A tryptophan on one of the target's helices is the landmark of this site, its broad ring surrounded by side chains from all three CDR loops of a nanobody. The target is a RidA family protein from Nonomuraea. Every structure and effect described here comes from prediction, and real binding may differ.

Target sequence: MIERFNPPTVHEPAGYSHVTISPADRLAHLAGQCPLDLSGQVVGAPGDFTAQTEQVVTNCLAVLAAAGATPADVVRSVIYVVSPDSEILSAVWWQLEASPLAEAFTTASTLLGVASLGYRGQLIEIDLTAALPA

Starting nanobody: QVQLVESGGGLVQAGGSLRLSCAASGFTERILIVHWYRQAPGKEREWVAAIFWDSGVPHYADSVKGRFTISRDNAKNTVYLQMNSLKPEDTAVYYCNVIAKGKNDRAQEYWGQGTQVTVSA

A model of the two together, with the target as the first chain:
């Protein structure tokens, strides 16, 4: 059972948890998922962070399933957003909370803005770790 | 019961204007952000604009910057999309999308049924 807790000596987190503890013997470490379709192209019109977030969610769900995991098994996430604007980071976070991947973002999480990501035009990347059932 | 109702669509000549409305009712949740999307037949849905509910800060797709203006009326829980200098490529069904804090304190997504905009050459 994945344990989530937030000590009262630290601020209340916005939907995530300060600490996640897993008894799992096996961890799945996913590569950072990028907003590429099966043809290897970054999706959406340039600057469309909402289309790119949707594609990264789709890719995360596919890779989790291939590893034998669900969003409920995610113990750690890192969300990279190409933007200097914290409101855009919030918009990405809320879109993730409303997505089929939402449960992944109830455990320990980091949300940060970055200057660029590896694919040309890429605005979003998500890095997940899942605790596999025994 | 949450409902989103878009209105204000119609037929207009190129260069004309329309104002779309999205009236949100039945929300006991805190609205966080409202988006407008559009979808032309046979094409993928395209993001058009967003407005942050508390700050009122707008964001726009490059294809509509300078022509479209998103705004909101907090008292009426209504979002507007003023569309000026319309082009035939703006022809689509326009959808309102609301993200709000649900009862479990998580963001929830709501979609309207859409309103048709047709721009004739």

Numbering runs sequentially along each chain, without an antibody scheme. The landmark is target Trp94, contacted by the binder's Leu32 and Ile33 (CDR1), Phe52 (CDR2), and Ile99 and Ala107 (CDR3). CDR2 also meets target Glu87, Ile88 and Ala91, while the framework meets Phe49, Thr50 and Glu54. All mutations are in the binder, and the starting design is the first running best.

## Mutant 1: F52W/I99L

The F52W/I99L mutant's engagement with the target likely fades sharply. Binder Phe52 originally lies against target Glu87, Ala91 and Trp94, and Ile99 also touches Trp94. Tryptophan adds a bulkier ring, while leucine moves a branch point. The mutant has no reliable placement on the target, so crowding is only a guess, and neither mutation can be singled out.

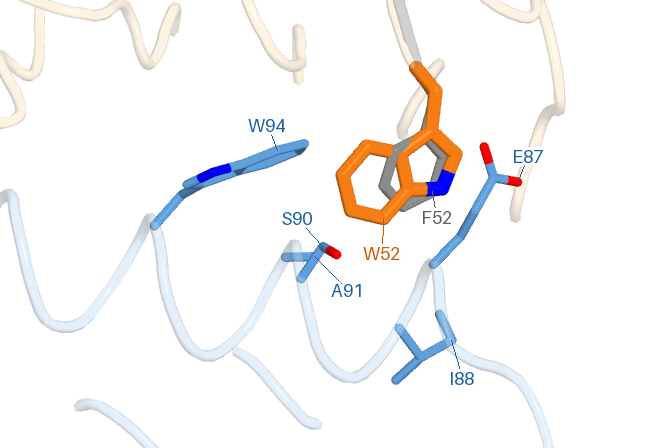
F52W overlaid on the earlier design's pose near Glu87, Ala91 and Trp94, with the old side chain gray, the new one orange and target residues blue. Only one of the repeated predictions is pictured each time, with dashes for its possible hydrogen bonds; the text follows the consensus of the predictions, so the two can differ.

## Mutant 2: E29G/I33L

E29G/I33L is predicted to leave binding about unchanged. In CDR1, position 29 has no lasting target contact with either residue, while Leu33 keeps target Trp94 and adds Ala91. Binder Arg106 gains a salt bridge to target Glu97 and a hydrogen bond to the Gly15 backbone. However, binder Lys101 loses its own bridge to Glu97, Ile99 leaves Trp94, and Trp47 leaves Phe49. These shifts may cancel, and the starting design stays.

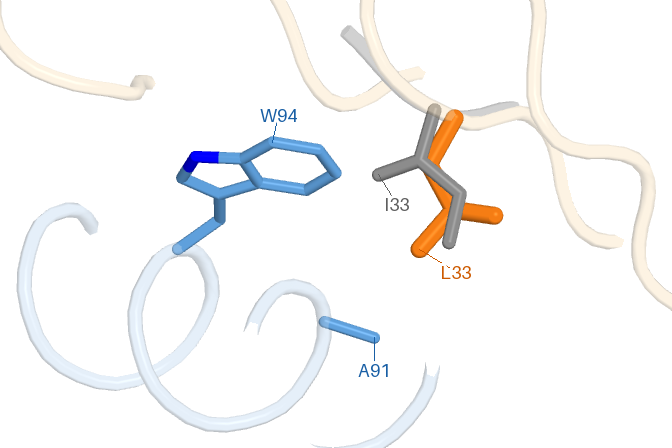
I33L beside target Ala91 and Trp94.

## Mutant 3: E29G/N104G

The E29G/N104G change is expected to help binding. Neither position 29 in CDR1 nor 104 in CDR3 holds a steady contact before or after, and binder Lys101 loses its salt bridge to target Glu97, so the contacts do not explain the gain. Glycine permits backbone angles that other residues disfavor, which might let the loops settle more comfortably. Both mutations enter the new running best.

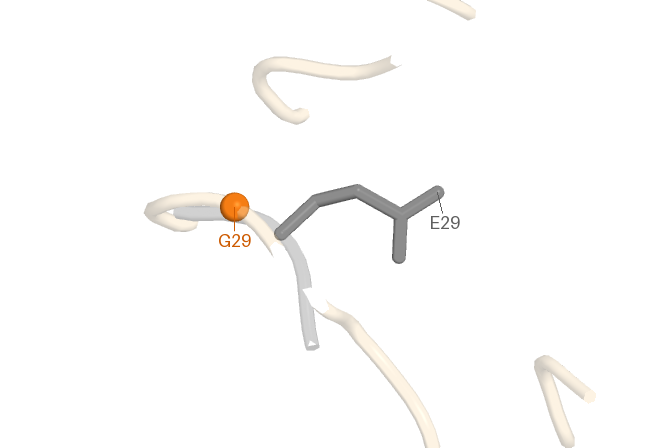
E29G, with no target residue near enough to draw.

## Mutant 4: F52W/I99L

On this new background, what F52W/I99L produces is much weaker predicted binding. In the running best, binder Phe52 touches target Glu87, Ile88, Ala91 and Trp94, and Ile99 touches Trp94 and Gln95. With the pair replaced, the complex again has no dependable arrangement. The glycines evidently do not rescue this combination.

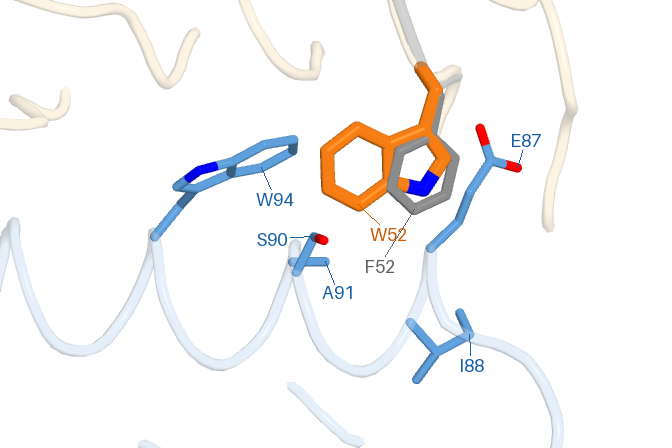
F52W superimposed on the earlier design's pose, among target Glu87, Ile88, Ala91 and Trp94.

## Mutant 5: S55A/H59K

All told, the S55A/H59K mutant is predicted to bind far more weakly. Both positions lie in CDR2, where Ser55 hydrogen-bonds to target Glu87 and His59 rests on target Ile88. Alanine lacks the hydroxyl for that bond, and lysine replaces a compact ring with a flexible, charged chain. Either could matter, but the binder's position is too uncertain to tell.

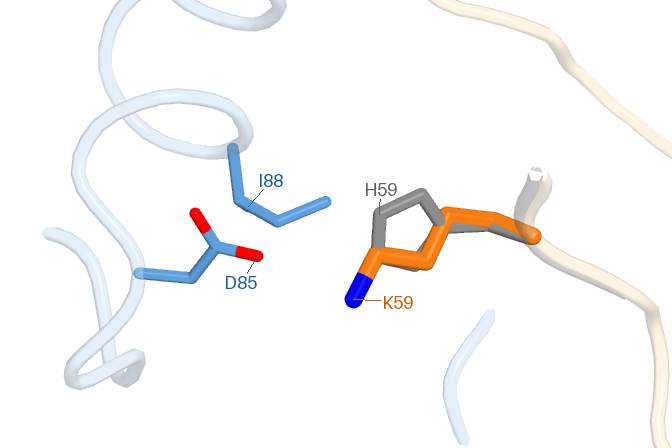
H59K overlaid on the earlier design's pose, near target Asp85 and Ile88.

## Mutant 6: I33P/I99W

Target engagement likely falls steeply with I33P/I99W. Both binder isoleucines previously touch target Trp94, with Ile99 also reaching Gln95. Proline constrains the backbone and removes its amide hydrogen, while tryptophan demands much more room. No trustworthy complex emerges, plausibly because the surface that receives Trp94 is distorted.

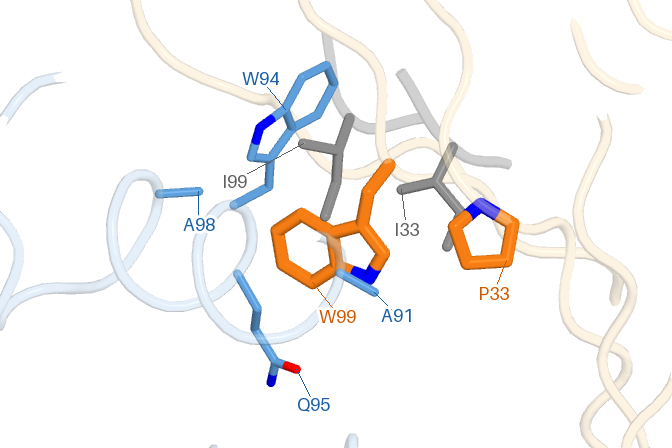
I99W and I33P beside target Ala91, Trp94, Gln95 and Ala98.

## Mutant 7: L32E/E109Q

In the computed comparison, L32E/E109Q weakens binding. Binder Glu32 still contacts target Trp94, as Leu32 did. In CDR3, Glu109 only grazes target Ala98, whereas Gln109 settles against it and hydrogen-bonds to its backbone. The salt bridge from binder Lys101 to target Glu97 also returns. One possible reading is that these gains cannot repay the cost of putting a charge against a largely nonpolar ring.

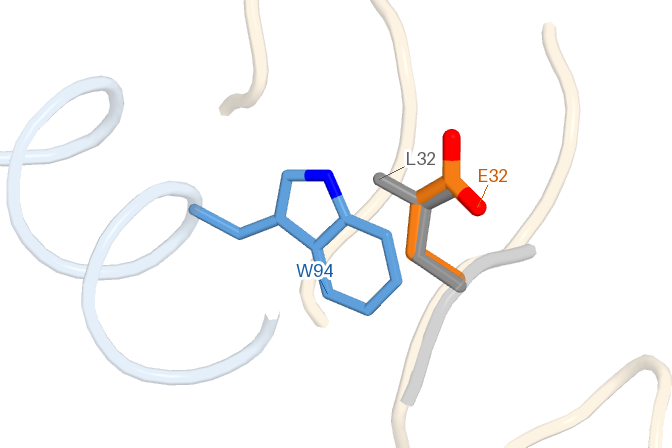
L32E next to target Trp94.

## Mutant 8: L32K/R106A

The L32K/R106A change hurts predicted binding badly. Binder Lys32 remains against target Trp94. Arg106 in CDR3 had brushed target Glu97, Ala102, Glu103 and Thr106, and alanine keeps no steady contact there. The Lys101 bridge to Glu97 reappears here too. Both charges tried at position 32 accompany losses, suggesting a preference for leucine, although removing a positive charge near two target glutamates may also contribute.

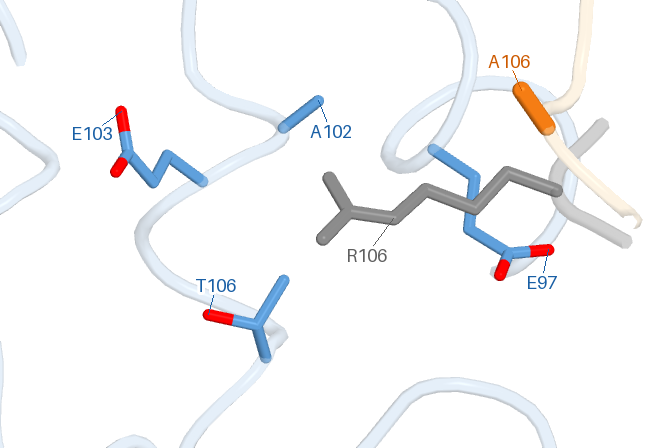
R106A near target Glu97, Ala102, Glu103 and Thr106.

## Mutant 9: V57T/I99L

What V57T/I99L produces is tighter predicted binding. Binder Val57 in CDR2 merely leans on target Glu87. Threonine has nearly the same shape but swaps a methyl for a hydroxyl, which now hydrogen-bonds to that glutamate. Leu99 keeps target Trp94 but gives up Gln95, and binder Ala107 loses its packing against target Glu97.

The new bond is an appealing explanation, though neither mutation is tested alone. Leucine is evidently acceptable at position 99 here, which shifts suspicion for mutants 1 and 4 toward F52W. Both mutations join the running best.

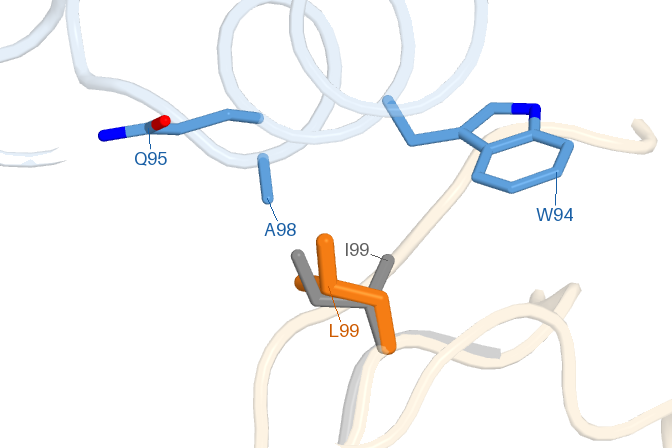
I99L beside target Trp94, Gln95 and Ala98.

## Mutant 10: F52W/Q108K

Overall, the F52W/Q108K mutant is expected to bind much more weakly. Before mutation, binder Phe52 sits against target Glu87, Ala91 and Trp94, while Gln108 in CDR3 just skims target Ala98. Afterwards, no convincing binding arrangement is found. Because position 108 is peripheral, the enlarged ring at 52 is the likelier cause.

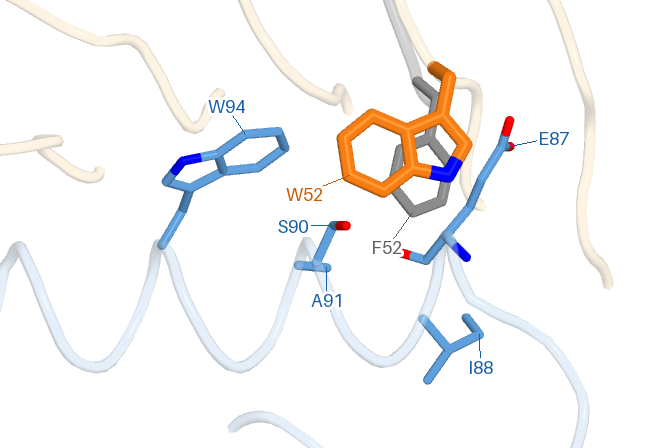
F52W among target Glu87, Ile88, Ser90, Ala91 and Trp94.

## Mutant 11: S55R/T57H

The S55R/T57H mutant's hold on the target likely weakens greatly. Binder Ser55 and Thr57 both hydrogen-bond to target Glu87. His57 retains such a bond and adds packing, but Arg55 hardly reaches the glutamate despite its complementary charge. Elsewhere, binder Trp47 loses its packing on target Asp48, and Ala107 loses its backbone hydrogen bond to target Glu97. The larger side chains may shift the whole binder.

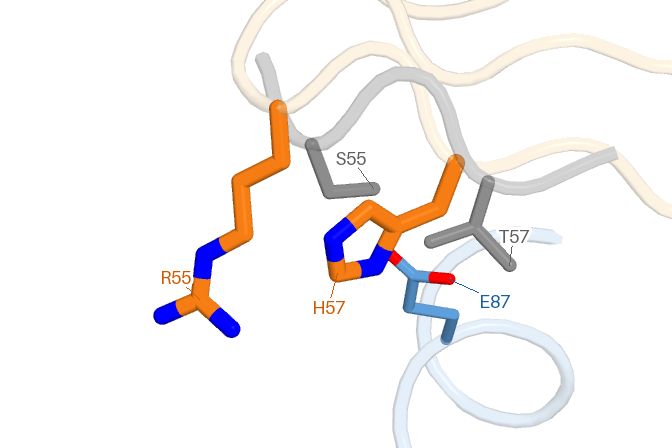
T57H and S55R around target Glu87.

## Mutant 12: S55H/R106K

S55H/R106K is predicted to weaken binding severely. In the running best, binder Ser55 bonds to target Glu87, while Arg106 lies against target Ala102 and hydrogen-bonds to its backbone. Histidine is much larger than serine, and lysine keeps arginine's charge without its flat, bond-donating guanidinium group. The mutant cannot be placed with confidence, leaving the share of each mutation unknown.

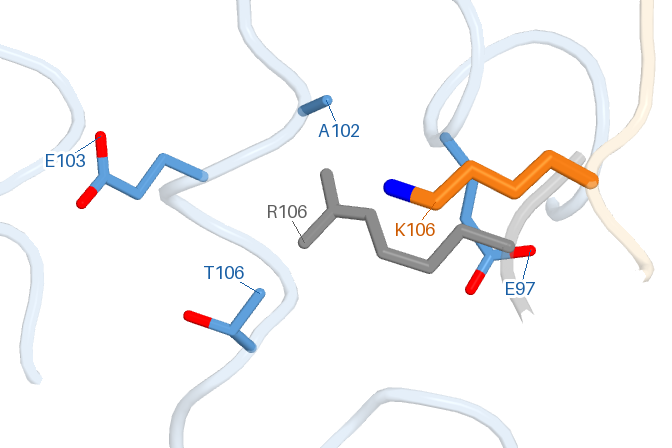
R106K near target Glu97, Ala102, Glu103 and Thr106.

## Mutant 13: F52W/T57G

The F52W/T57G change does heavy damage to modelled binding. It enlarges the binder ring facing target Glu87, Ala91 and Trp94, and removes the Thr57 hydroxyl that bonds to Glu87. No reliable complex results, so any space freed by glycine apparently fails to compensate.

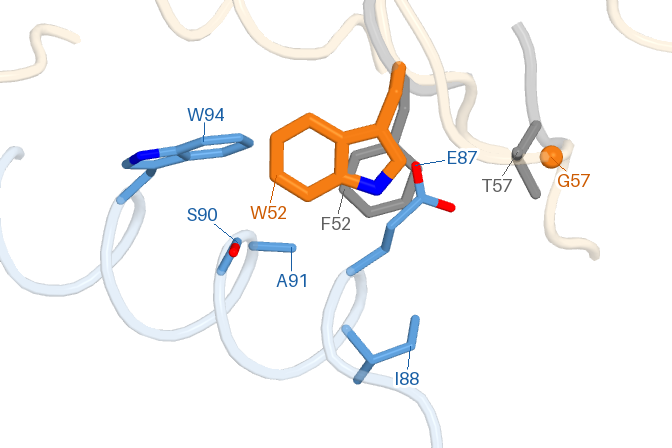
F52W and T57G laid over the earlier design's pose, near target Glu87, Ala91 and Trp94.

## Mutant 14: A107N/Q108L

What A107N/Q108L yields is weaker predicted binding. Binder Ala107 touches target Trp94 and bonds through its backbone to Glu97. Asn107 keeps a backbone link, adds hydrogen bonds to Glu97 and the Trp94 backbone, and lies against Glu97 and Ala98, but no longer packs on Trp94. Position 108 still only grazes Ala98. Binder Thr57 and Leu99 gain packing on target Glu87 and Gln95, respectively.

The richer contacts do not explain the decline. Perhaps alanine's nonpolar contact is worth more than polar bonds that must compete with water.

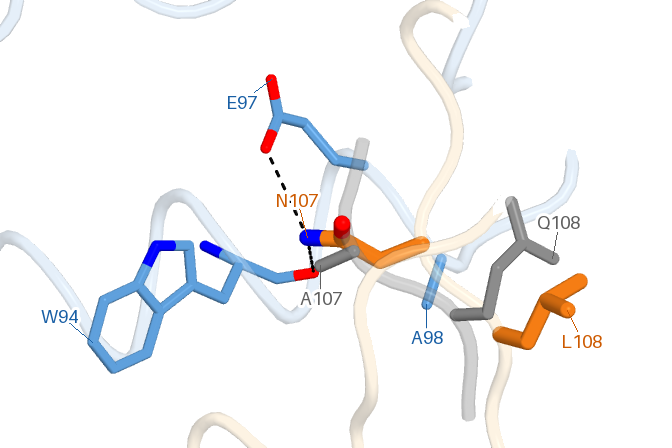
A107N and Q108L beside target Trp94, Glu97 and Ala98.

## Mutant 15: I31E/F52W

Taken together, I31E/F52W is expected to bind far less well. Binder Trp52 keeps phenylalanine's partners, target Glu87, Ala91 and Trp94, and adds Ser90. In CDR1, Ile31 has no stable contact, but Glu31 moves against Trp94, while Leu32 leaves it and Ile33 gains Ala91. A charge thus replaces a nonpolar neighbor of Trp94, which may compound a poor fit at position 52.

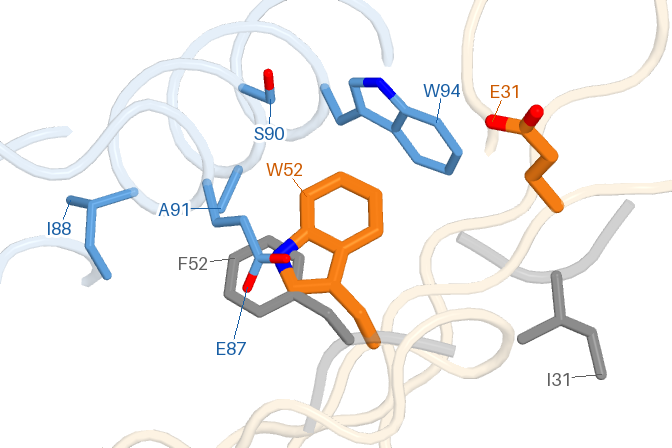
F52W and I31E near target Glu87, Ser90, Ala91 and Trp94.

## What this target wants

The best design overall is mutant 9, carrying E29G/N104G/V57T/I99L. It has a confidently modelled interface and is predicted to bind better than the starting nanobody.

Final sequence: QVQLVESGGGLVQAGGSLRLSCAASGFTGRILIVHWYRQAPGKEREWVAAIFWDSGTPHYADSVKGRFTISRDNAKNTVYLQMNSLKPEDTAVYYCNVLAKGKGDRAQEYWGQGTQVTVSA

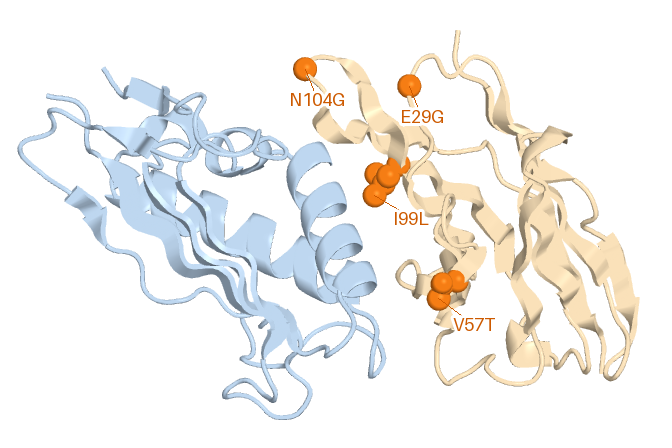
The final complex, with the target pale blue, the binder pale orange and side chains that differ from the start as orange spheres.

The predictions favor a nonpolar cradle for target Trp94, built from binder Leu32, Ile33, Phe52, Leu99 and the small Ala107. At target Glu87, they favor short hydroxyl side chains, binder Ser55 and Thr57, with His59 nearby on Ile88. Binder Arg106 reaches the backbone of target Ala102, and glycines at 29 and 104 suit the loops without steady target contact. The framework, never varied, supplies Tyr37 bonding to target Thr50, Arg45 pairing with Glu54, and Trp47 covering Asp48, Phe49 and Thr50.

With the caution that mutations always come in pairs, the predictions argue against tryptophan at 52, which accompanies a large loss every time. They also disfavor charges beside Trp94, replacing Ser55 or Arg106, and combining proline at 33 with tryptophan at 99. Extra polar contacts, including the Lys101 salt bridge to target Glu97, are no guarantee of improvement. What the predictions reward is modest change that preserves the fit around Trp94 and gives Glu87 compact hydrogen-bond partners.